A nanobody against a bacterial CheX-like protein

A glutamate stands out on this surface of a bacterial chemotaxis phosphatase CheX-like domain-containing protein, a charged side chain on a helix beside a patch of methionines. The binder is a nanobody, numbered sequentially along its chain rather than by an antibody scheme. Every structure here is computed, and every binding outcome is inferred from those models without measurement.

Target sequence: MGNVKEILAESIFEVFERMFFIFLEPGGQAPVHDYEAAIRFDGPRRGTIRILFTRPVARLMVRNMLGLDNGAVTEQQVADCVKEAANMVSGNFLVHLDASKKFTMSLPEFSARPSPPQAGPGDALLFDFDCEAGKMRVVLEMQA

Starting nanobody: EVQLVESGGGLVQAGGSLRLSCVASGIDISNHPMAWYRQPPGNERDWVATILTYATFYADSVKGRFTVSRDNAKNTLYLQMNSLEPEDTATYYCWDQFERIWGQGTLVTVSS

Modelled complex:
């Protein structure tokens, strides 16, 4: 059994490497993130996963997902691709967290003006990542 | 054994239509980003269309003529191709973005 932090980190690395060809490494906090995708989940545990992206990372995700070497990247493509990333990270995480598969997940929600994560009571995990294109953050808030 | 198997290719006259299928076995593709690519004779493999959980995307050259879809009960990805042009001649490949696997390809030839 791995701890929650380790399971989530592995899910983030796997999804970003396999789907987006983006190799993440631990990094520093970005001063501003440009986009957020969020998913709520319920079942054996309840929580929220938020993934925050700088613009260059989100644009690279679109190009790699859609095979666009020279094509323009639209804001709608960004919204759809970052929501898909949240869906895949959350699904992969929850399956490995509890193999019973009794979790339900919300539809992913997109924001072009994300609020910073707030320090709060309870179990919150924050990950900051670098990649060649820029910075990314993942926030897990989970209730007991 | 995990595989993607395309079918439905063939010879068709310009202006005609074809529907390609890609049947997955050994994996469940219901929530995977899936795509169609094509490789014209003597050329590189080009992106055609992608289907996500909540969205679809198309290369400019096929937009309005091609439609990607899936049937989760049949574990199958489709590409409906209408108003075909000779420039659509290629081997068409199914791609599972998450598993990073290709199908074997199915040849589409569009004659003038």
């Amino acid at each position: 059994m791995g701890n929650v932090k380790e399971i989530l980190a592995e899910s983030i690395f796997e999804v970003f490497e396999r789907m987006f060809f983006i190799f993440l490494e631990p990094g520093g906090q970005a001063p501003v993130h440009d986009y957020e995708a969020a998913i709520r989940f319920d079942g054996p545990r309840r929580g929220t996963i938020r993934i925050l992206f700088t613009r260059p990372v989100a644009r690279l995700m679109v190009r790699n997902m859609l095979g666009l070497d020279n094509g323009a990247v639209t804001e709608q493509q960004v919204a759809d691709c970052v929501k898909e990333a949240a869906n895949m990270v959350s699904g992969n995480f929850l399956v490995h967290l509890d193999a019973s598969k009794k979790f339900t997940m919300s539809l992913p929600e997109f924001s072009a003006r994300p609020s910073p994560p707030q320090a709060g009571p309870g179990d919150a995990l924050l990950f900051d990542f670098d990649c060649e294109a820029g910075k990314m953050r993942v926030v897990l808030e989970m209730q007991a | 054994e995990v595989q993607l198997v395309e079918s439905g290719g063939g010879l068709v006259q310009a202006g005609g239509s074809l529907r390609l299928s890609c049947v997955a076995s050994g994996i469940d593709i219901s929530n995977h980003p899936m795509a169609w690519y094509r490789q014209p004779p003597g050329n590189e493999r080009d992106w055609v269309a992608t289907i996500l959980t909540y969205a679809t995307f198309y290369a400019d050259s096929v937009k309005g003529r091609f439609t990607v879809s899936r049937d989760n009960a049949k574990n199958t990805l489709y590409l409906q191709m209408n108003s075909l042009e000779p420039e659509d001649t290629a081997t068409y490949y199914c791609w599972d973005q998450f598993e990073r696997i290709w199908g074997q390809g199915t040849l589409v030839t569009v004659s003038s």

The glutamate is target E84, and binder T53 in CDR2 hydrogen-bonds to it through both backbone and side chain. Around it, binder L52 lies against target M65 and E84, binder Y54 against the target loop at L107 and P108, and binder F57 against target L66, Q77 and D80. CDR3 covers the helix bearing target R18 and M19, while framework W47 meets the target around L66. Each variant is made from the running best and compared with it.

With Y54->F + F98->W, predicted affinity increases. In CDR3, W98 keeps the phenylalanine's contacts with target E14, R18, M19 and M88, including the backbone hydrogen bond to R18, and its larger ring also reaches V15. F54 stays on the target loop and adds contact with N87 and a backbone hydrogen bond to E84. Binder E99 loses its salt bridge to target R18, and binder Q97 leaves target M65. Either replacement could supply the gain, and both are carried forward.

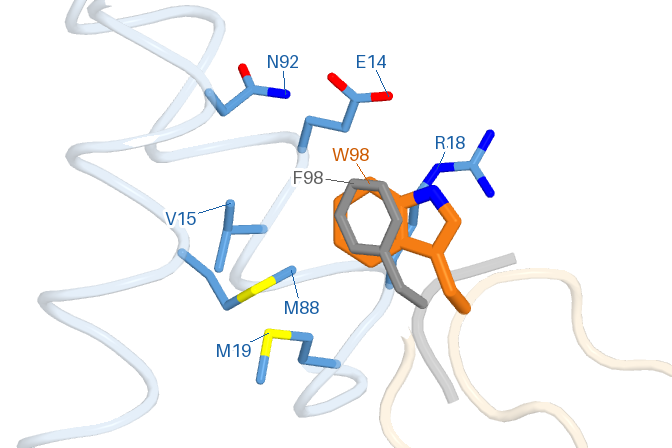
F98->W beside target E14, V15, R18, M19 and M88, with the old side chain gray, the new one orange and target residues blue. Only one of the repeated predictions is pictured each time, with dashes for its possible hydrogen bonds; the text goes by what most predictions agree on, which may be fewer bonds.

L52->I + F54->Y + F57->S is expected to reduce affinity sharply. I52 keeps the leucine's partners, while Y54 shifts from target N87 and L107 toward K83. The small S57 hydrogen-bonds to the backbone of target L66 but gives up Q77 and D80, and binder T50 loses L66. The new bond may be poor compensation for the lost packing.

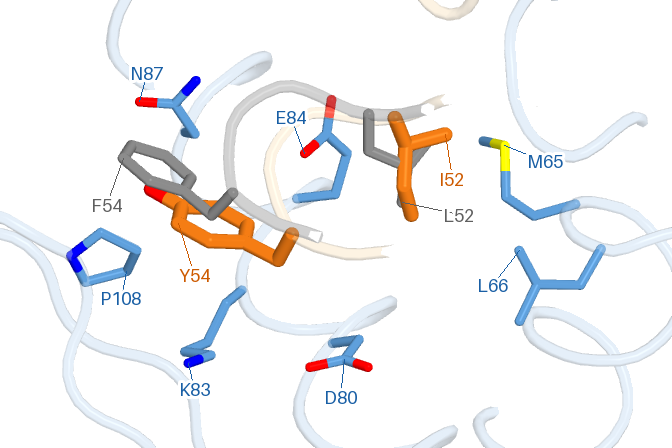
F54->Y and L52->I among target M65, K83, E84, N87 and P108.

For L52->F + F54->Y + F57->L, computed binding goes up. F52 extends beyond target M65 and E84 to D80 and C81, and L57 retains all the partners of the ring it replaces. Y54 covers target N87, L107 and P108, though without the backbone bond to E84. Binder T53 gains a hydrogen bond to target N87 and binder P33 reaches target M88, which may help offset binder E44 approaching the like-charged target D69. This becomes the running best.

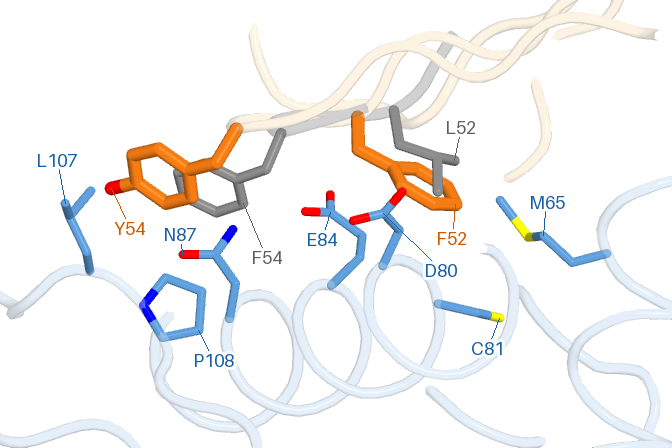
F54->Y and L52->F with target M65, D80, C81, E84, N87, L107 and P108.

Predicted affinity is much lower with Y54->Q + L57->V + R100->Q. Q54 loses target N87, and the shorter V57 only grazes target L66, Q77 and D80. In CDR3, Q100 trades the arginine's contact with target F21 for a hydrogen bond to the backbone of R18. Thinner packing at several places is a plausible cause.

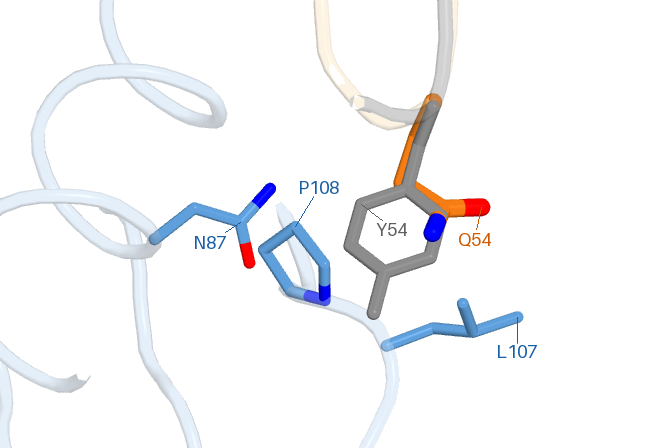
Y54->Q next to target N87, L107 and P108.

Q97->W + W98->Q is expected to hurt badly. In the running best, Q97 hydrogen-bonds to the backbone of target M19 and W98 spreads over that same helix. With the two exchanged, the nanobody has no reliable modelled placement, which suggests that the position of the ring matters as well as its presence in CDR3.

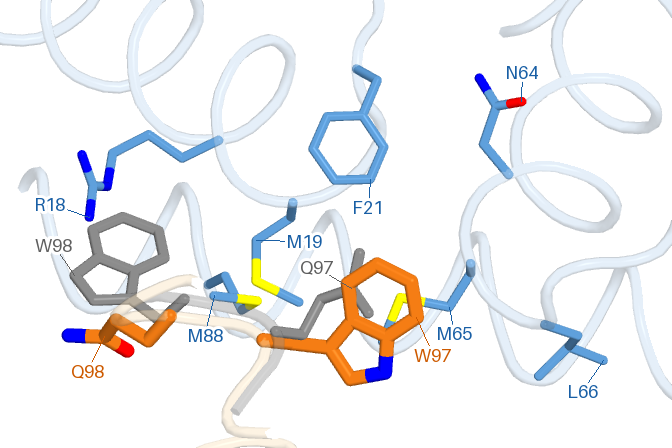
Q97->W and W98->Q near target R18, M19, F21, M65 and M88.

Y54->F + E99->D leaves predicted affinity about the same. Either ring at 54 rests on target N87, L107 and P108, and either acid at 99 merely brushes target R18. The tyrosine hydroxyl therefore looks dispensable. The running best keeps Y54 and E99.

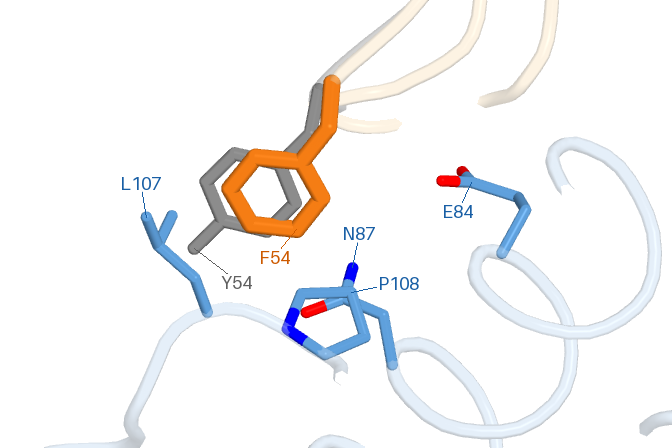
Y54->F alongside target E84, N87, L107 and P108.

Computed binding goes down steeply with Y54->D + W98->F. D54 hydrogen-bonds to target N87 but abandons L107 and P108, nonpolar residues that offer a carboxylate little. F98 no longer reaches target V15. Binder T53 also loses its hydrogen bond to target N87, and the return of the salt bridge between binder E99 and target R18 does not rescue the variant.

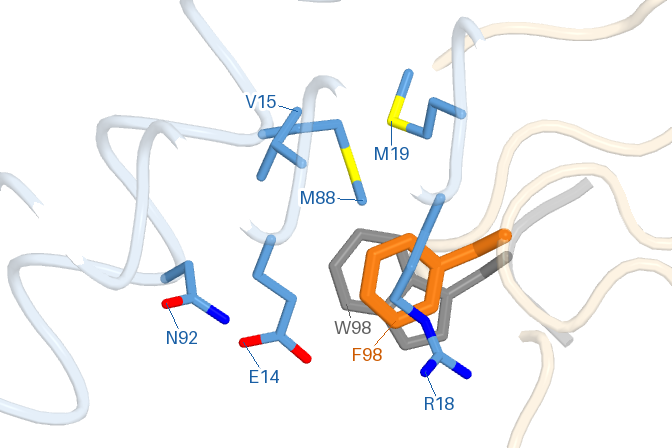
W98->F against target E14, V15, R18, M19 and M88.

With P33->V + Y54->L + A55->V, predicted affinity decreases greatly. V33 in CDR1 keeps target M19 and M88 but loses M65. L54 slides from target L107 toward K83 and E84, and V55 leaves target D80, as does binder F52. Both new CDR2 residues make backbone hydrogen bonds to E84, yet binder W47 loses target L66, so the nanobody seems less well seated overall.

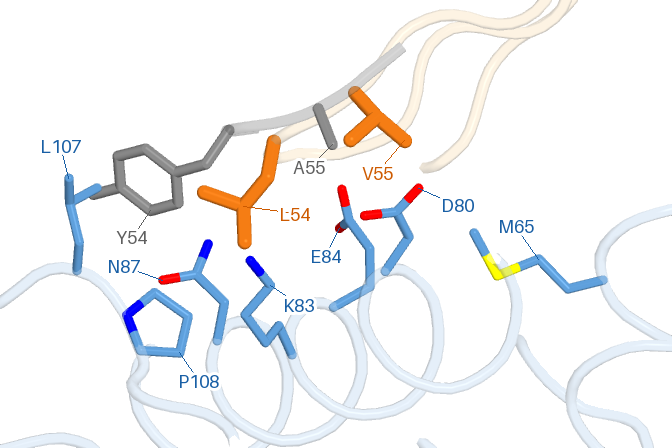
Y54->L and A55->V amid target D80, K83, E84, N87, L107 and P108.

Q97->V + W98->E + R100->I gives far lower predicted affinity. The model cannot settle on a complex, so the new contacts are unknown. The old side chains covered target M19, F21 and their neighbours, and a glutamate at 98 would put negative charge near target E14 and the methionines, probably a poor substitute for a broad ring.

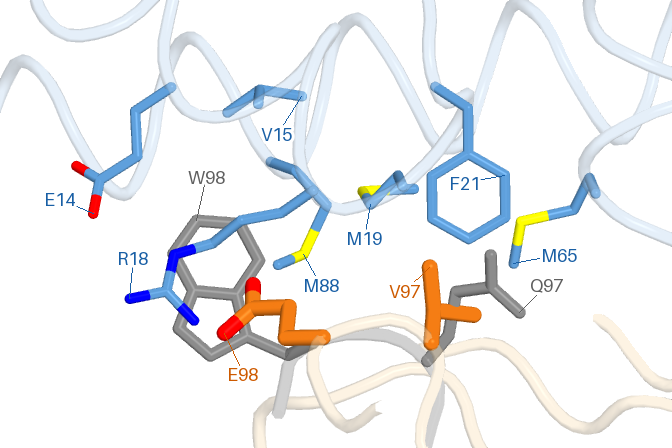
W98->E and Q97->V laid onto the earlier design's pose, with target E14, V15, R18, M19, M65 and M88.

T53->I + A55->K is expected to reduce affinity substantially. Isoleucine has no hydroxyl, and I53 makes only glancing contact with target E84 where threonine hydrogen-bonded to both E84 and N87. K55 adds a salt bridge to the alanine's contact with target D80, while binder L57 loses target Q77. The added charge pair apparently cannot replace the threonine's bonds.

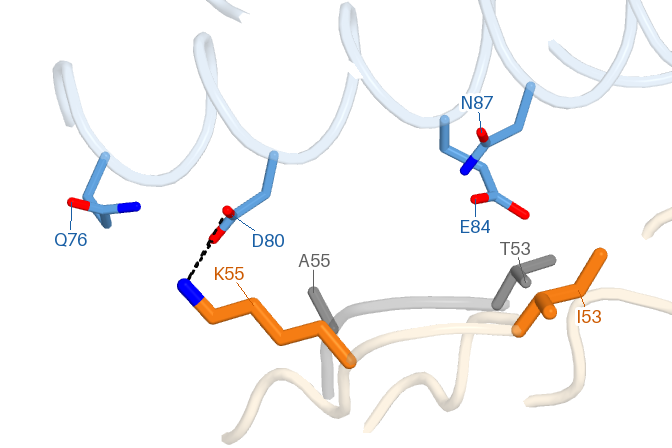
T53->I and A55->K beside target Q76, D80, E84 and N87.

For T53->L + Y54->S + E99->L, computed binding goes far down. No dependable arrangement of the two proteins emerges. E99 had little contact to lose, so the likelier causes are removal of the hydroxyl facing target E84 and of the ring covering target L107 and P108.

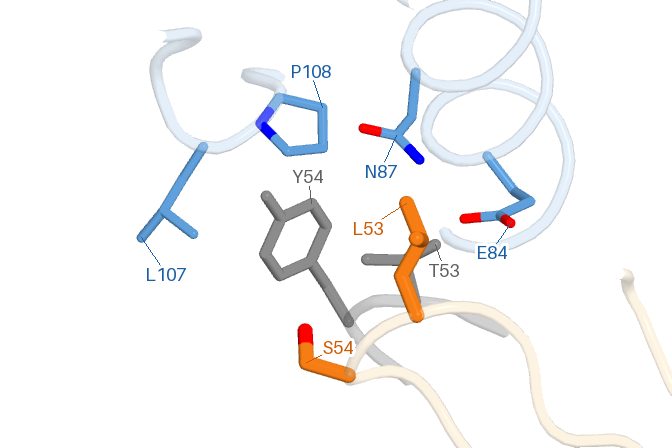
Y54->S and T53->L superimposed on the earlier design's pose, near target E84, N87, L107 and P108.

Predicted affinity decreases sharply with T50->I + Y54->R + R100->S. The original residues touch target L66, the L107 loop and F21 respectively, so separate parts of the interface change at once. The resulting complex is too uncertain for its contacts to explain the loss.

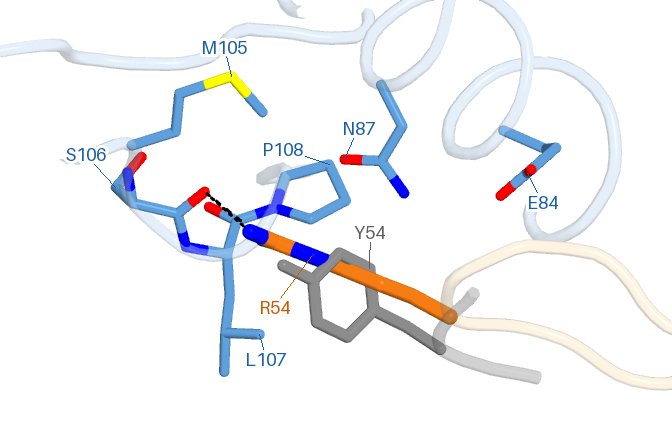
Y54->R with target E84, N87, S106, L107 and P108.

T53->H + L57->R + Q97->M is expected to hurt considerably. Here too the binding geometry is unresolved. Histidine may be too bulky to reproduce the threonine's bonds to target E84 and N87, and arginine brings charge where leucine met target L66. The effect of replacing Q97 beside target M19 cannot be separated from these.

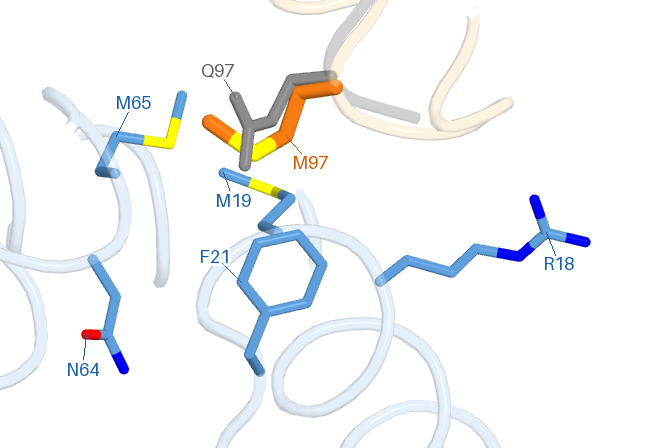
Q97->M overlaid on the earlier design's pose, among target R18, M19, F21, N64 and M65.

With F52->I + Y54->N, predicted affinity is much lower. I52 holds target D80 and E84 but loses M65 and C81, and the small, polar N54 scarcely reaches the tyrosine's former partners. Binder P33 and Q97 also come away from target M65. Both variants containing I52 fare poorly, hinting that branching close to the backbone fits badly here, although neither tests it alone.

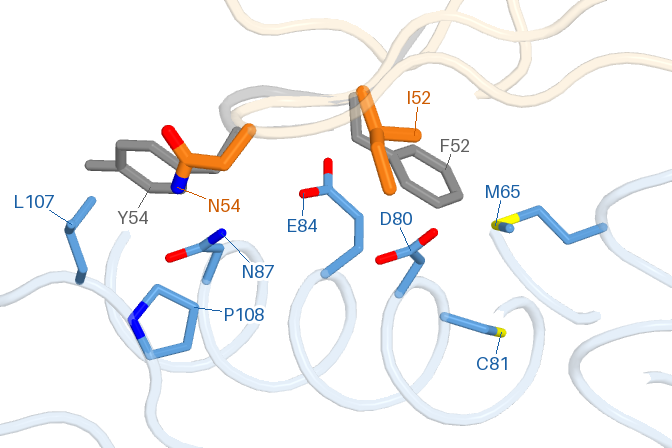
F52->I and Y54->N facing target M65, D80, C81, E84, N87, L107 and P108.

F52->Y + L57->N + W98->F sends computed binding a long way down. The nanobody docks differently: Y52 leaves target D80 and C81 and hydrogen-bonds to the backbone of M19, while N57 bonds to the backbone of target N64. F98 moves off the R18 helix to target N87, M88 and G91, with a backbone bond to N92. The added polar groups may favor this rearrangement at the expense of the earlier packing.

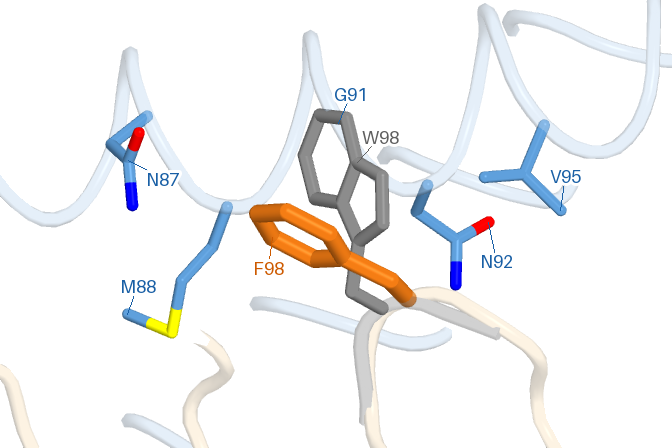
W98->F with the old binder laid onto the new pose, beside target N87, M88, G91, N92 and V95.

D28->T + F52->L is expected to enhance affinity. Position 28 in CDR1 has no consistent contact with the target before or after. L52 keeps target M65, D80 and E84 but loses C81, and binder P33 loses target M65. These contacts do not explain the gain, and neither replacement can be credited alone. Both pass into the running best.

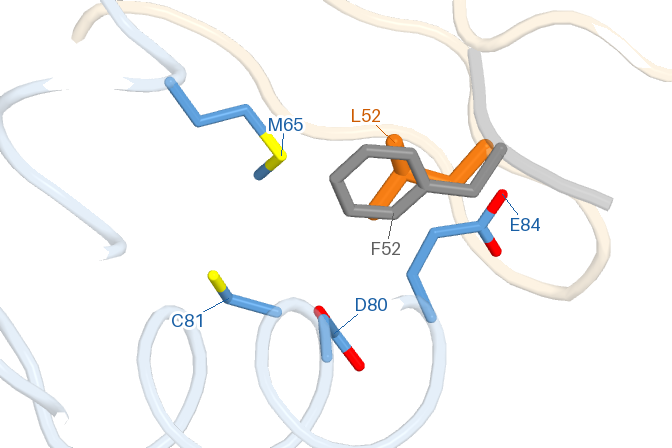
F52->L against target M65, D80, C81 and E84.

For P33->R + L52->K + Y54->V, predicted affinity decreases steeply. The model finds no convincing way to dock it. P33 and L52 sit against target M19, M88 and M65, where long, charged side chains are probably hard to accommodate despite the nearby E84. Valine also removes the ring that covered target L107 and P108.

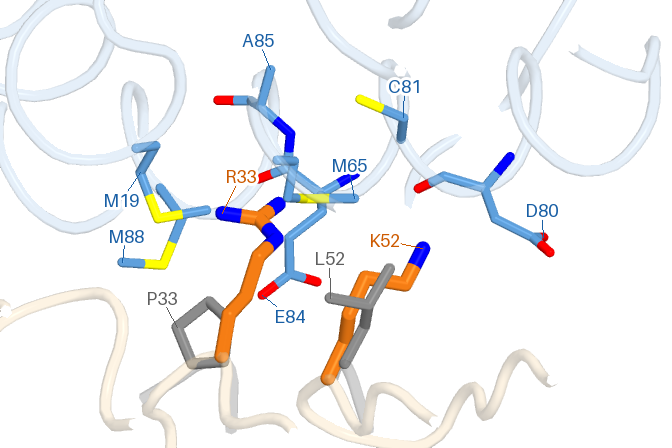
P33->R and L52->K placed on the earlier design's pose, with target M19, M65, D80, E84 and M88.

The overall best is the variant made by D28->T + F52->L. Because positions 52 and 54 return to their original residues, it differs from the start by D28->T + F57->L + F98->W. Its predicted affinity is much higher than that of the start, and its interface is modelled with confidence.

Final nanobody: EVQLVESGGGLVQAGGSLRLSCVASGITISNHPMAWYRQPPGNERDWVATILTYATLYADSVKGRFTVSRDNAKNTLYLQMNSLEPEDTATYYCWDQWERIWGQGTLVTVSS

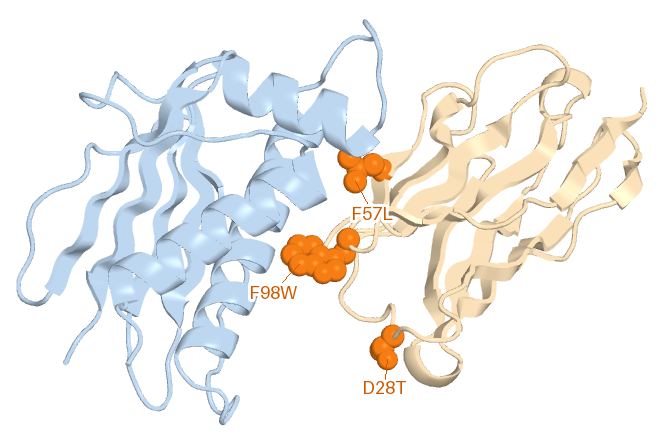
The whole final complex, with the target pale blue, the binder pale orange and side chains that differ from the start as orange spheres.

The predictions favor a binder that meets target E84 with hydrogen bonds and surrounds them with uncharged packing. In CDR2, that means threonine at 53 for target E84 and N87, leucine or phenylalanine at 52 against target M65, tyrosine or phenylalanine at 54 over target L107 and P108, and leucine at 57 beside target Q77 and D80. In CDR3, they favor tryptophan at 98 across target V15, R18, M19 and M88, with glutamine at 97 bonded to the M19 backbone and arginine at 100 on target F21. Binder P33 adds methionine contacts, while binder Y37, W47 and T50 gather around target L66.

The predictions disfavor losing the rings at binder 54 and 98, enlarging 53, putting small or polar residues at 57, and bringing charge onto the target's methionines. Since the replacements come in combinations, these preferences are inferences, but a new hydrogen bond or salt bridge repeatedly fails to preserve predicted affinity when existing packing is lost.